Designing a minibinder against a DUF5069 protein

A phenylalanine on one of the target's helices offered a broad aromatic face to the binder. Beyond it the site continued through a polar loop and along another helix of mixed nonpolar and charged side chains. The target was a DUF5069 domain-containing protein from Methylacidiphilum, and the binder a 66-residue chain with two helices and a tail. All structures here were computed, and every effect on binding was judged from a modelled interface rather than measured.

Target sequence: MAYDPYDLTQHPPRSPRVKLGGFVLLPRAIDKGRAFLAGKVGEYKFNCPMDQRLFSFIGIGEKQFLDILSRSRSDREVLEEILKLSSLPAWQIENWSQFQQNSGPTDLESQKFFMETLQKMAPHRRDISSWFDLLDLDDYASFGGQP

Starting binder: MSRFFTEEELEEIEEKHEKERAELIPYLLEELGMSEEDTEYYIYEFDFNRELKLKNGYPTSDFYGF

In silico complex, binder last:
């Protein structure tokens, strides 16, 4: 079978750490959004909390993002549309991205969820501390990876 | 003095954090059965993650799940 980059029943989306135009999470959201539009999102959820962090920062909603995807064929075209809609300077995008990739749980319920998920998936790991760490681990484990 | 929060806001945030921290420690040790060393590590991360948000002016509430 040919590789379909937007078939999330067969492989994970791009890592949350991959950047487009300085935005972390954006390539991942594109993969999930295209998979959602194609009916191939698998067990991933479009408009999850991490997608919402991105949309909130840009100042759009999930429906606007899907509309952009439906009108574009490339990452470049998606980025161009996003930059037309936002007034974010490059330094602000970079600071936001650095914060996001280092961010971990900050309240009791989030920390409980984080630890329960990690204990279930890979209780022996001592180096999983950020949300992006947990996402990468979950992607790996979801398709036969042994954490 | 924080650029993003008043002294009163910081005190309220700190009080809430200490209450949650006090509940989190026995949860990790007793409910999840974690070692003291691992518990200390994740409590350090819990404190650090909050400080990172405060220094950058982000809300202390979190979106959990993914």

Each step made swaps in the working design, meaning the best binder so far.

Step 1. Y27R+Y58L+Y64L replaced three tyrosines: Y27 lay against target K112 and hydrogen-bonded to target E116, while Y58 and Y64 touched target F99 and W131 respectively. The binder was predicted to hold on far more loosely than the working design, and the swaps were dropped. No reliable pose emerged. Losing aromatic surface in three places may have been responsible.

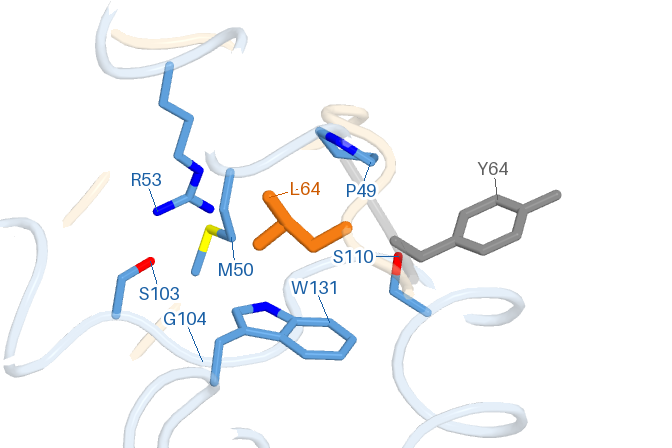
Y64L near target P49, S110 and W131, with the old side chain gray, the new one orange and target residues blue. Dashes in these pictures mark polar contacts in a single prediction; the description keeps to bonds found in a majority of the models.

Step 2. Y41Q+F66Y changed a tyrosine that grazed target R126 and S129, and the terminal phenylalanine, which nestled among target F113, T117, L134, L135 and D138. Predicted affinity was maintained, and the working design stood. Q41 hydrogen-bonded to the backbone of target R126, while Y66 kept only target F113 and L135. Gain and loss may have cancelled, or neither mattered much.

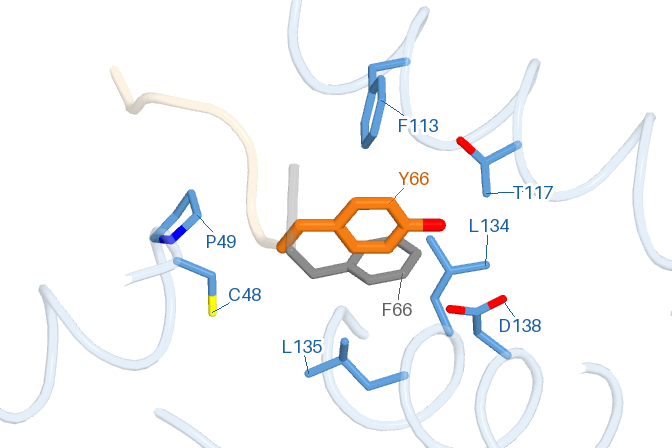
F66Y beside target F113, L135 and D138.

Step 3. H17Y+Y64F+G65S altered a first-helix histidine with no lasting contact, the tail tyrosine on target W131, and a glycine that skimmed target P49, F113 and W131. Against the working design, computed binding was weaker, and the variant was discarded. F64 only brushed target R53, and the other new residues found no stable partner. Binder E20 also lost its hydrogen bond to the backbone of target L108, suggesting a disturbance beyond the tail.

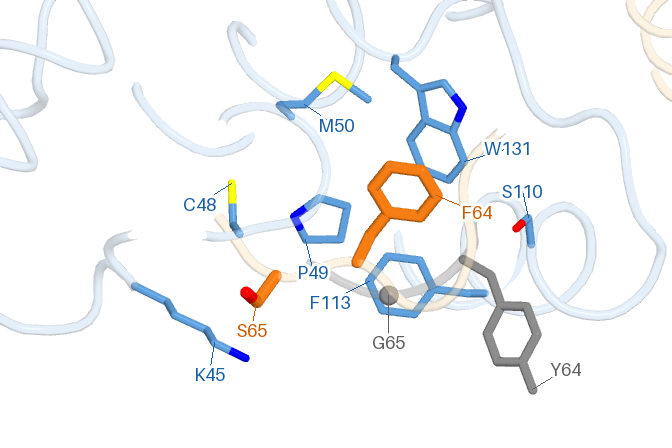
Y64F+G65S near target P49, F113 and W131, with the old binder overlaid on the new pose.

Step 4. Y27S+L52F exchanged the first-helix tyrosine on target K112 and E116 and a second-helix leucine on target F99 and N102. The modelled binder held on more loosely than the working design and was set aside. F52 kept the leucine's partners, whereas S27 reached only target K112. Serine probably covered too little surface, despite a new salt bridge from binder E31 to that lysine, though the bulkier F52 may have contributed.

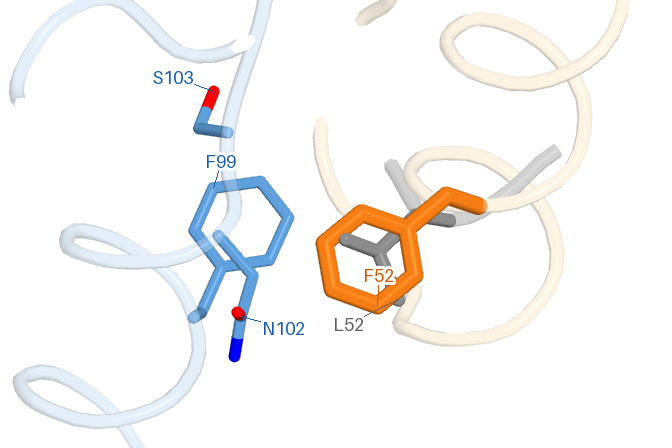
L52F beside target F99, N102 and S103.

Step 5. E23R+L32D+L52F changed a glutamate that touched target L108 and formed a salt bridge with target K112, a leucine on target M115, and the leucine on target F99 and N102. Predicted affinity fell sharply, so the working design remained. The variant could not be placed with confidence. Plausibly, arginine repelled the target lysine, while aspartate put a charge against a nonpolar methionine.

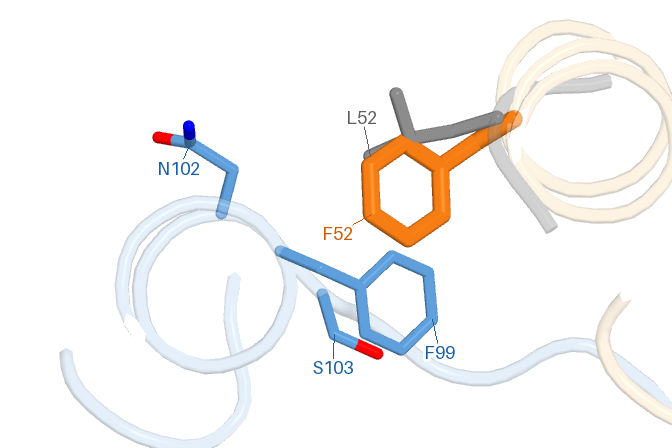
L52F near target F99 and N102, overlaid on the earlier design's pose.

Step 6. M34V+F66D replaced the methionine between the binder's helices, which touched target M115, and the phenylalanine in the patch around target F113 and L135. Computed binding was weaker than the working design's, and neither swap was kept. V34 met target Q119 instead. D66 formed salt bridges with target R28 and K32 but sat near target D51. That repulsion, or reduced cover over target M115, may have outweighed the new pairings.

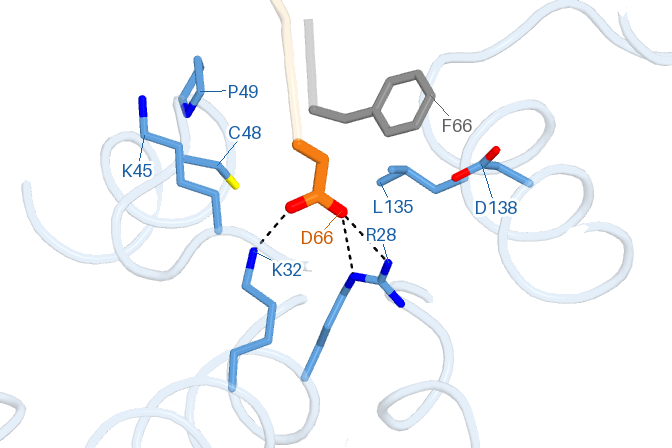
F66D among target R28, K32, C48 and L135.

Step 7. E20Q+Y27M altered the glutamate that rested on target D107 and L108, hydrogen-bonding to the latter's backbone, and the tyrosine on target K112 and E116. The binder was predicted to grip more loosely, leaving the working design unchanged. Q20 kept its neighbours but lost the bond, M27 touched only target K112, and binder L28 left target M115. A neutral amide generally accepts hydrogen bonds less strongly than a carboxylate, which may explain part of the decline.

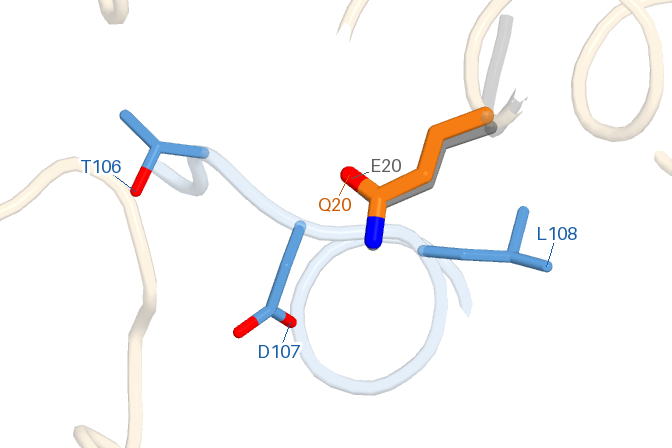
E20Q beside target T106, D107 and L108.

Step 8. L28P+L32N+D38N replaced two leucines on target M115 and the aspartate salt-bridged to target R126. Computed affinity decreased greatly relative to the working design, and the variant was dropped. There was no dependable pose to inspect. Proline probably disrupted the first helix, while the asparagines removed nonpolar surface and a complementary charge.

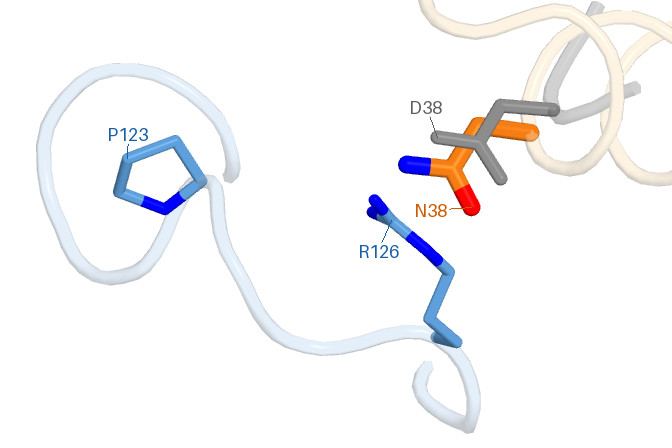
D38N near target P123 and R126, overlaid on the earlier design's pose.

Step 9. N49D+K53R changed two second-helix residues: N49 touched target G104 and hydrogen-bonded to the backbone of target P105, while K53 lay on target F99 and bonded to target T106. Predicted binding was weaker than in the working design, which stayed. Both hydrogen bonds vanished, as did that from binder E20 to target L108. Likely causes were aspartate's inability to donate to a backbone carbonyl and the new arginine's closeness to the target's own R53.

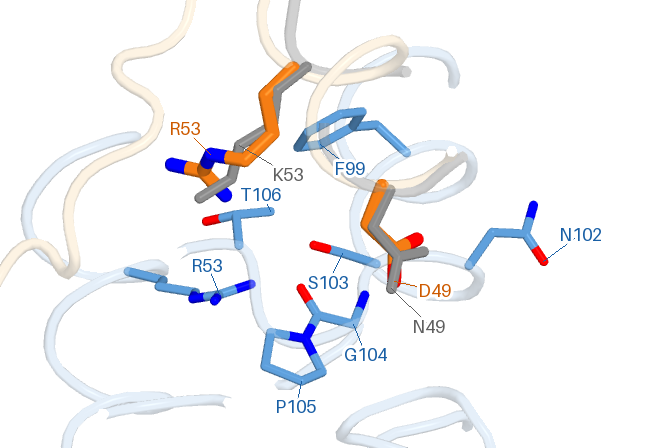
N49D+K53R among target R53, F99, P105 and T106.

Step 10. R3K+E45L exchanged an arginine with no persistent target contact and a glutamate resting on target S129. The modelled binder held on about as tightly as the working design and was not adopted. K3 stayed free, L45 still met target S129, and binder Y64 slipped off target W131. The contact with the serine apparently needed no charge.

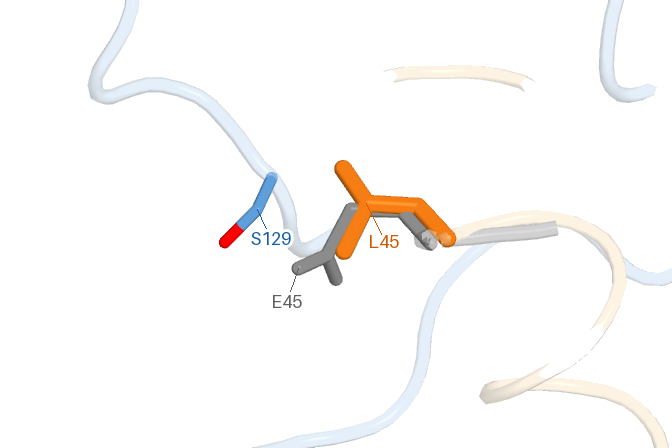
E45L beside target S129.

Step 11. E45D+Y64H shortened the glutamate on target S129 and replaced the tyrosine on target W131. Expected affinity was maintained, so the working design stood. D45 scarcely reached the serine, H64 moved to target E109, and binder D62 gained a hydrogen bond to target S110. The tail seemed able to trade partners at little cost.

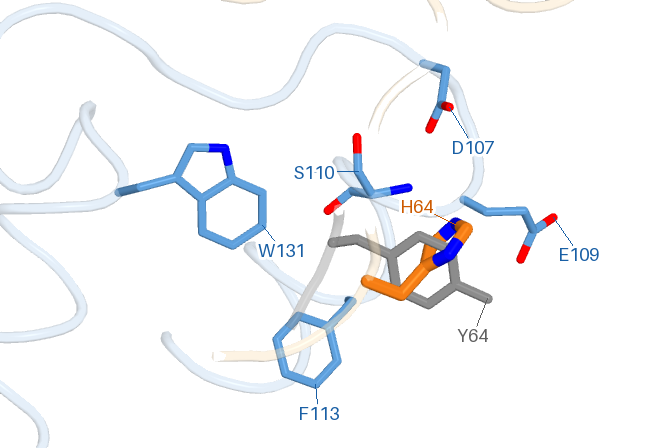
Y64H near target E109, S110 and W131.

Step 12. L24I+L28P changed two first-helix leucines, one on target L108 and Q111, the other on target M115. Against the working design, computed binding was far weaker, and the swaps were discarded. No trustworthy pose was found. Proline lacks the backbone hydrogen that a helix needs and was shared with step 8, making it the likelier cause, although it was never tested alone.

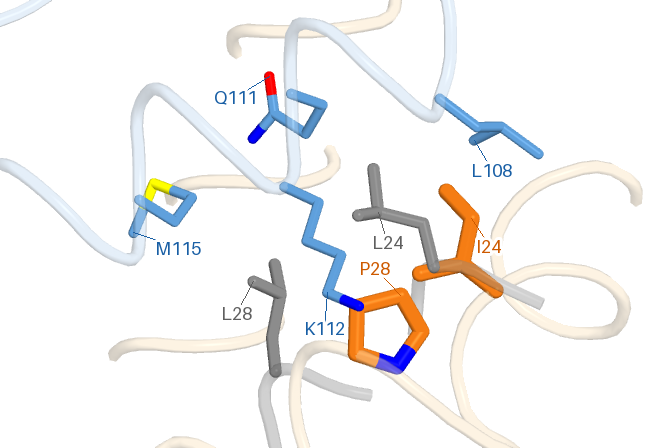
L24I+L28P beside target L108, Q111 and M115.

Step 13. K53Q+F66Y replaced the lysine on target F99 and T106 and the phenylalanine in the patch around target F113. The binder was predicted to hold on about as tightly as the working design, which was retained. Q53 only grazed the lysine's partners, Y66 hydrogen-bonded to target D138, and binder R50 bonded to the backbone of target T106. The lysine's own hydrogen bond therefore looked replaceable.

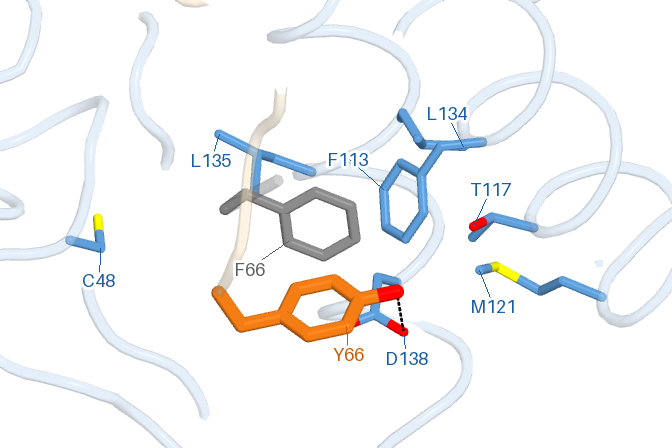
F66Y near target F113, L134 and D138.

Step 14. L32M+D38Q altered a leucine on target M115 and the aspartate paired with target R126. Predicted affinity held level, and the swaps were not carried forward. M32 touched target M115 and Q119, while Q38 stayed against the arginine without a salt bridge. Methionine presumably preserved the nonpolar cover, and the bridge was either dispensable or compensated.

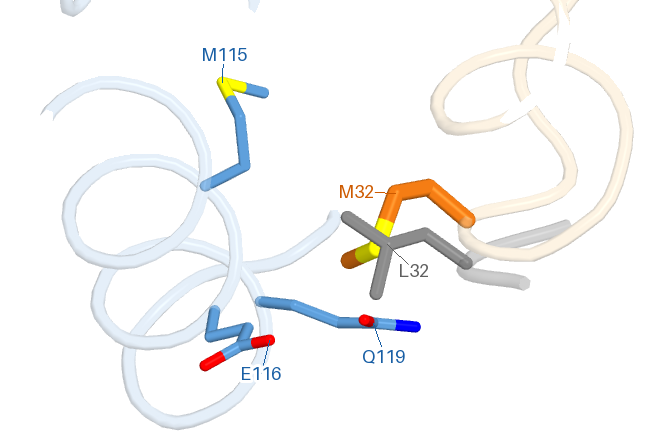
L32M beside target M115, E116 and Q119.

Step 15. L52V+S61H+F66I changed the leucine on target F99 and N102, a serine that brushed target D107, and the phenylalanine around target F113 and L135. Computed binding was roughly equivalent, and the working design remained. V52 kept target F99, H61 skimmed target T106 and D107, and I66 had no settled partner. The terminal ring apparently contributed less than its many contacts suggested.

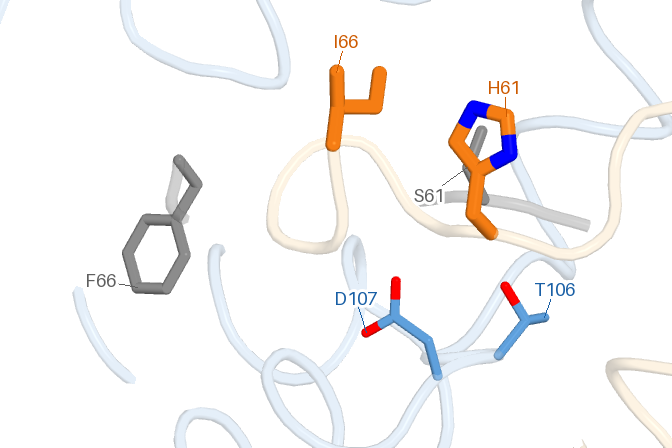
S61H+F66I with target T106 and D107, the old binder overlaid on the new pose.

Step 16. K53A+F63D+F66I replaced the lysine on target F99 and T106, a phenylalanine on target P49, and the terminal ring near target F113. The binder was predicted to hold on more tightly and became the working design. A53 still touched target F99, D63 grazed target D107, I66 made no lasting contact, and binder N49 settled against target P105. These contacts did not clearly explain the gain. Removing a positive charge and adding a negative one may have suited the surroundings of target R53.

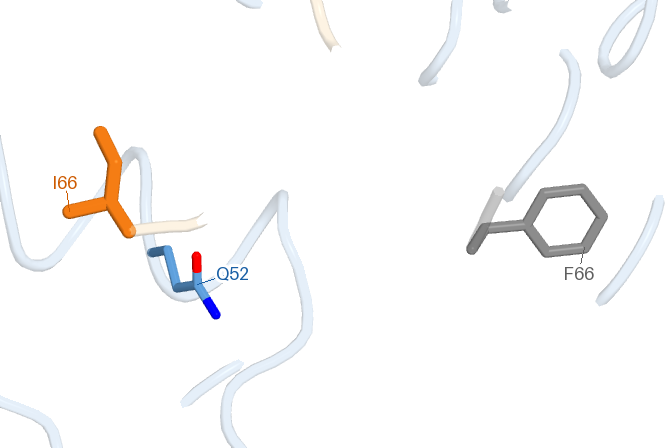
F66I with target Q52, the old binder overlaid on the new pose.

Step 17. E45L+Y64Q changed the glutamate on target S129 and a tyrosine that, in the new working design, had no stable contact. Predicted affinity increased, and both swaps were kept. L45 stayed on the serine, Q64 met target P49, binder F46 reached target L108, and binder D63 hydrogen-bonded to target T106 and D107. Since E45L had brought no evident gain in step 10, a better-seated tail was a plausible cause, though neither swap was isolated.

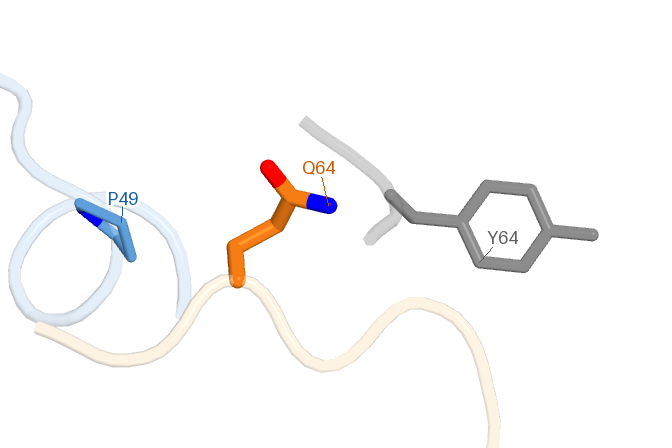
Y64Q beside target P49, with the old binder overlaid on the new pose.

The best design overall was that of step 17, which carried E45L+K53A+F63D+Y64Q+F66I and was predicted to bind better than the start.

Final binder: MSRFFTEEELEEIEEKHEKERAELIPYLLEELGMSEEDTEYYIYLFDFNRELALKNGYPTSDDQGI

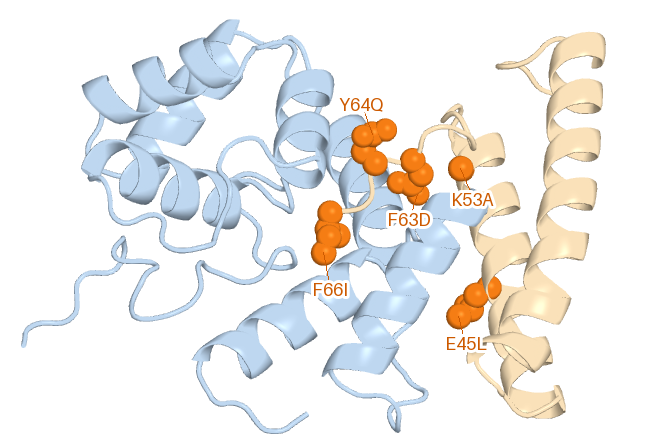
The final complex, with the target pale blue, the binder pale orange and side chains that differ from the start as orange spheres.

The final interface was modelled with confidence. Binder L28, L32, M34 and Y42 surrounded target M115, binder L24 and F46 covered target L108 and Q111, and binder L52, A53, N56 and Y58 gathered around target F99. In the tail, D63 formed a salt bridge with target R53, and I66, previously unanchored, lay against target M50, F113, W131 and L135.

Because swaps always came in groups, the preferences at single positions remained inferences. The predictions favored an unbroken first helix with nonpolar side chains at binder positions 24, 28 and 32, and tyrosine at 27, although its contact with target E116 was dispensable. They also favored side chains that hydrogen-bond to the target backbone, namely glutamate at binder position 20 and asparagine at 49, along with the combination of a small residue at 53, an acid at 63 and glutamine at 64. Binder positions 45 and 66 tolerated several side chains. The changes to avoid were those that accompanied weaker predicted binding: proline in the first helix, polar replacements for the leucines on target M115, phenylalanine at binder position 52, and like charges near target D51, R53 or K112.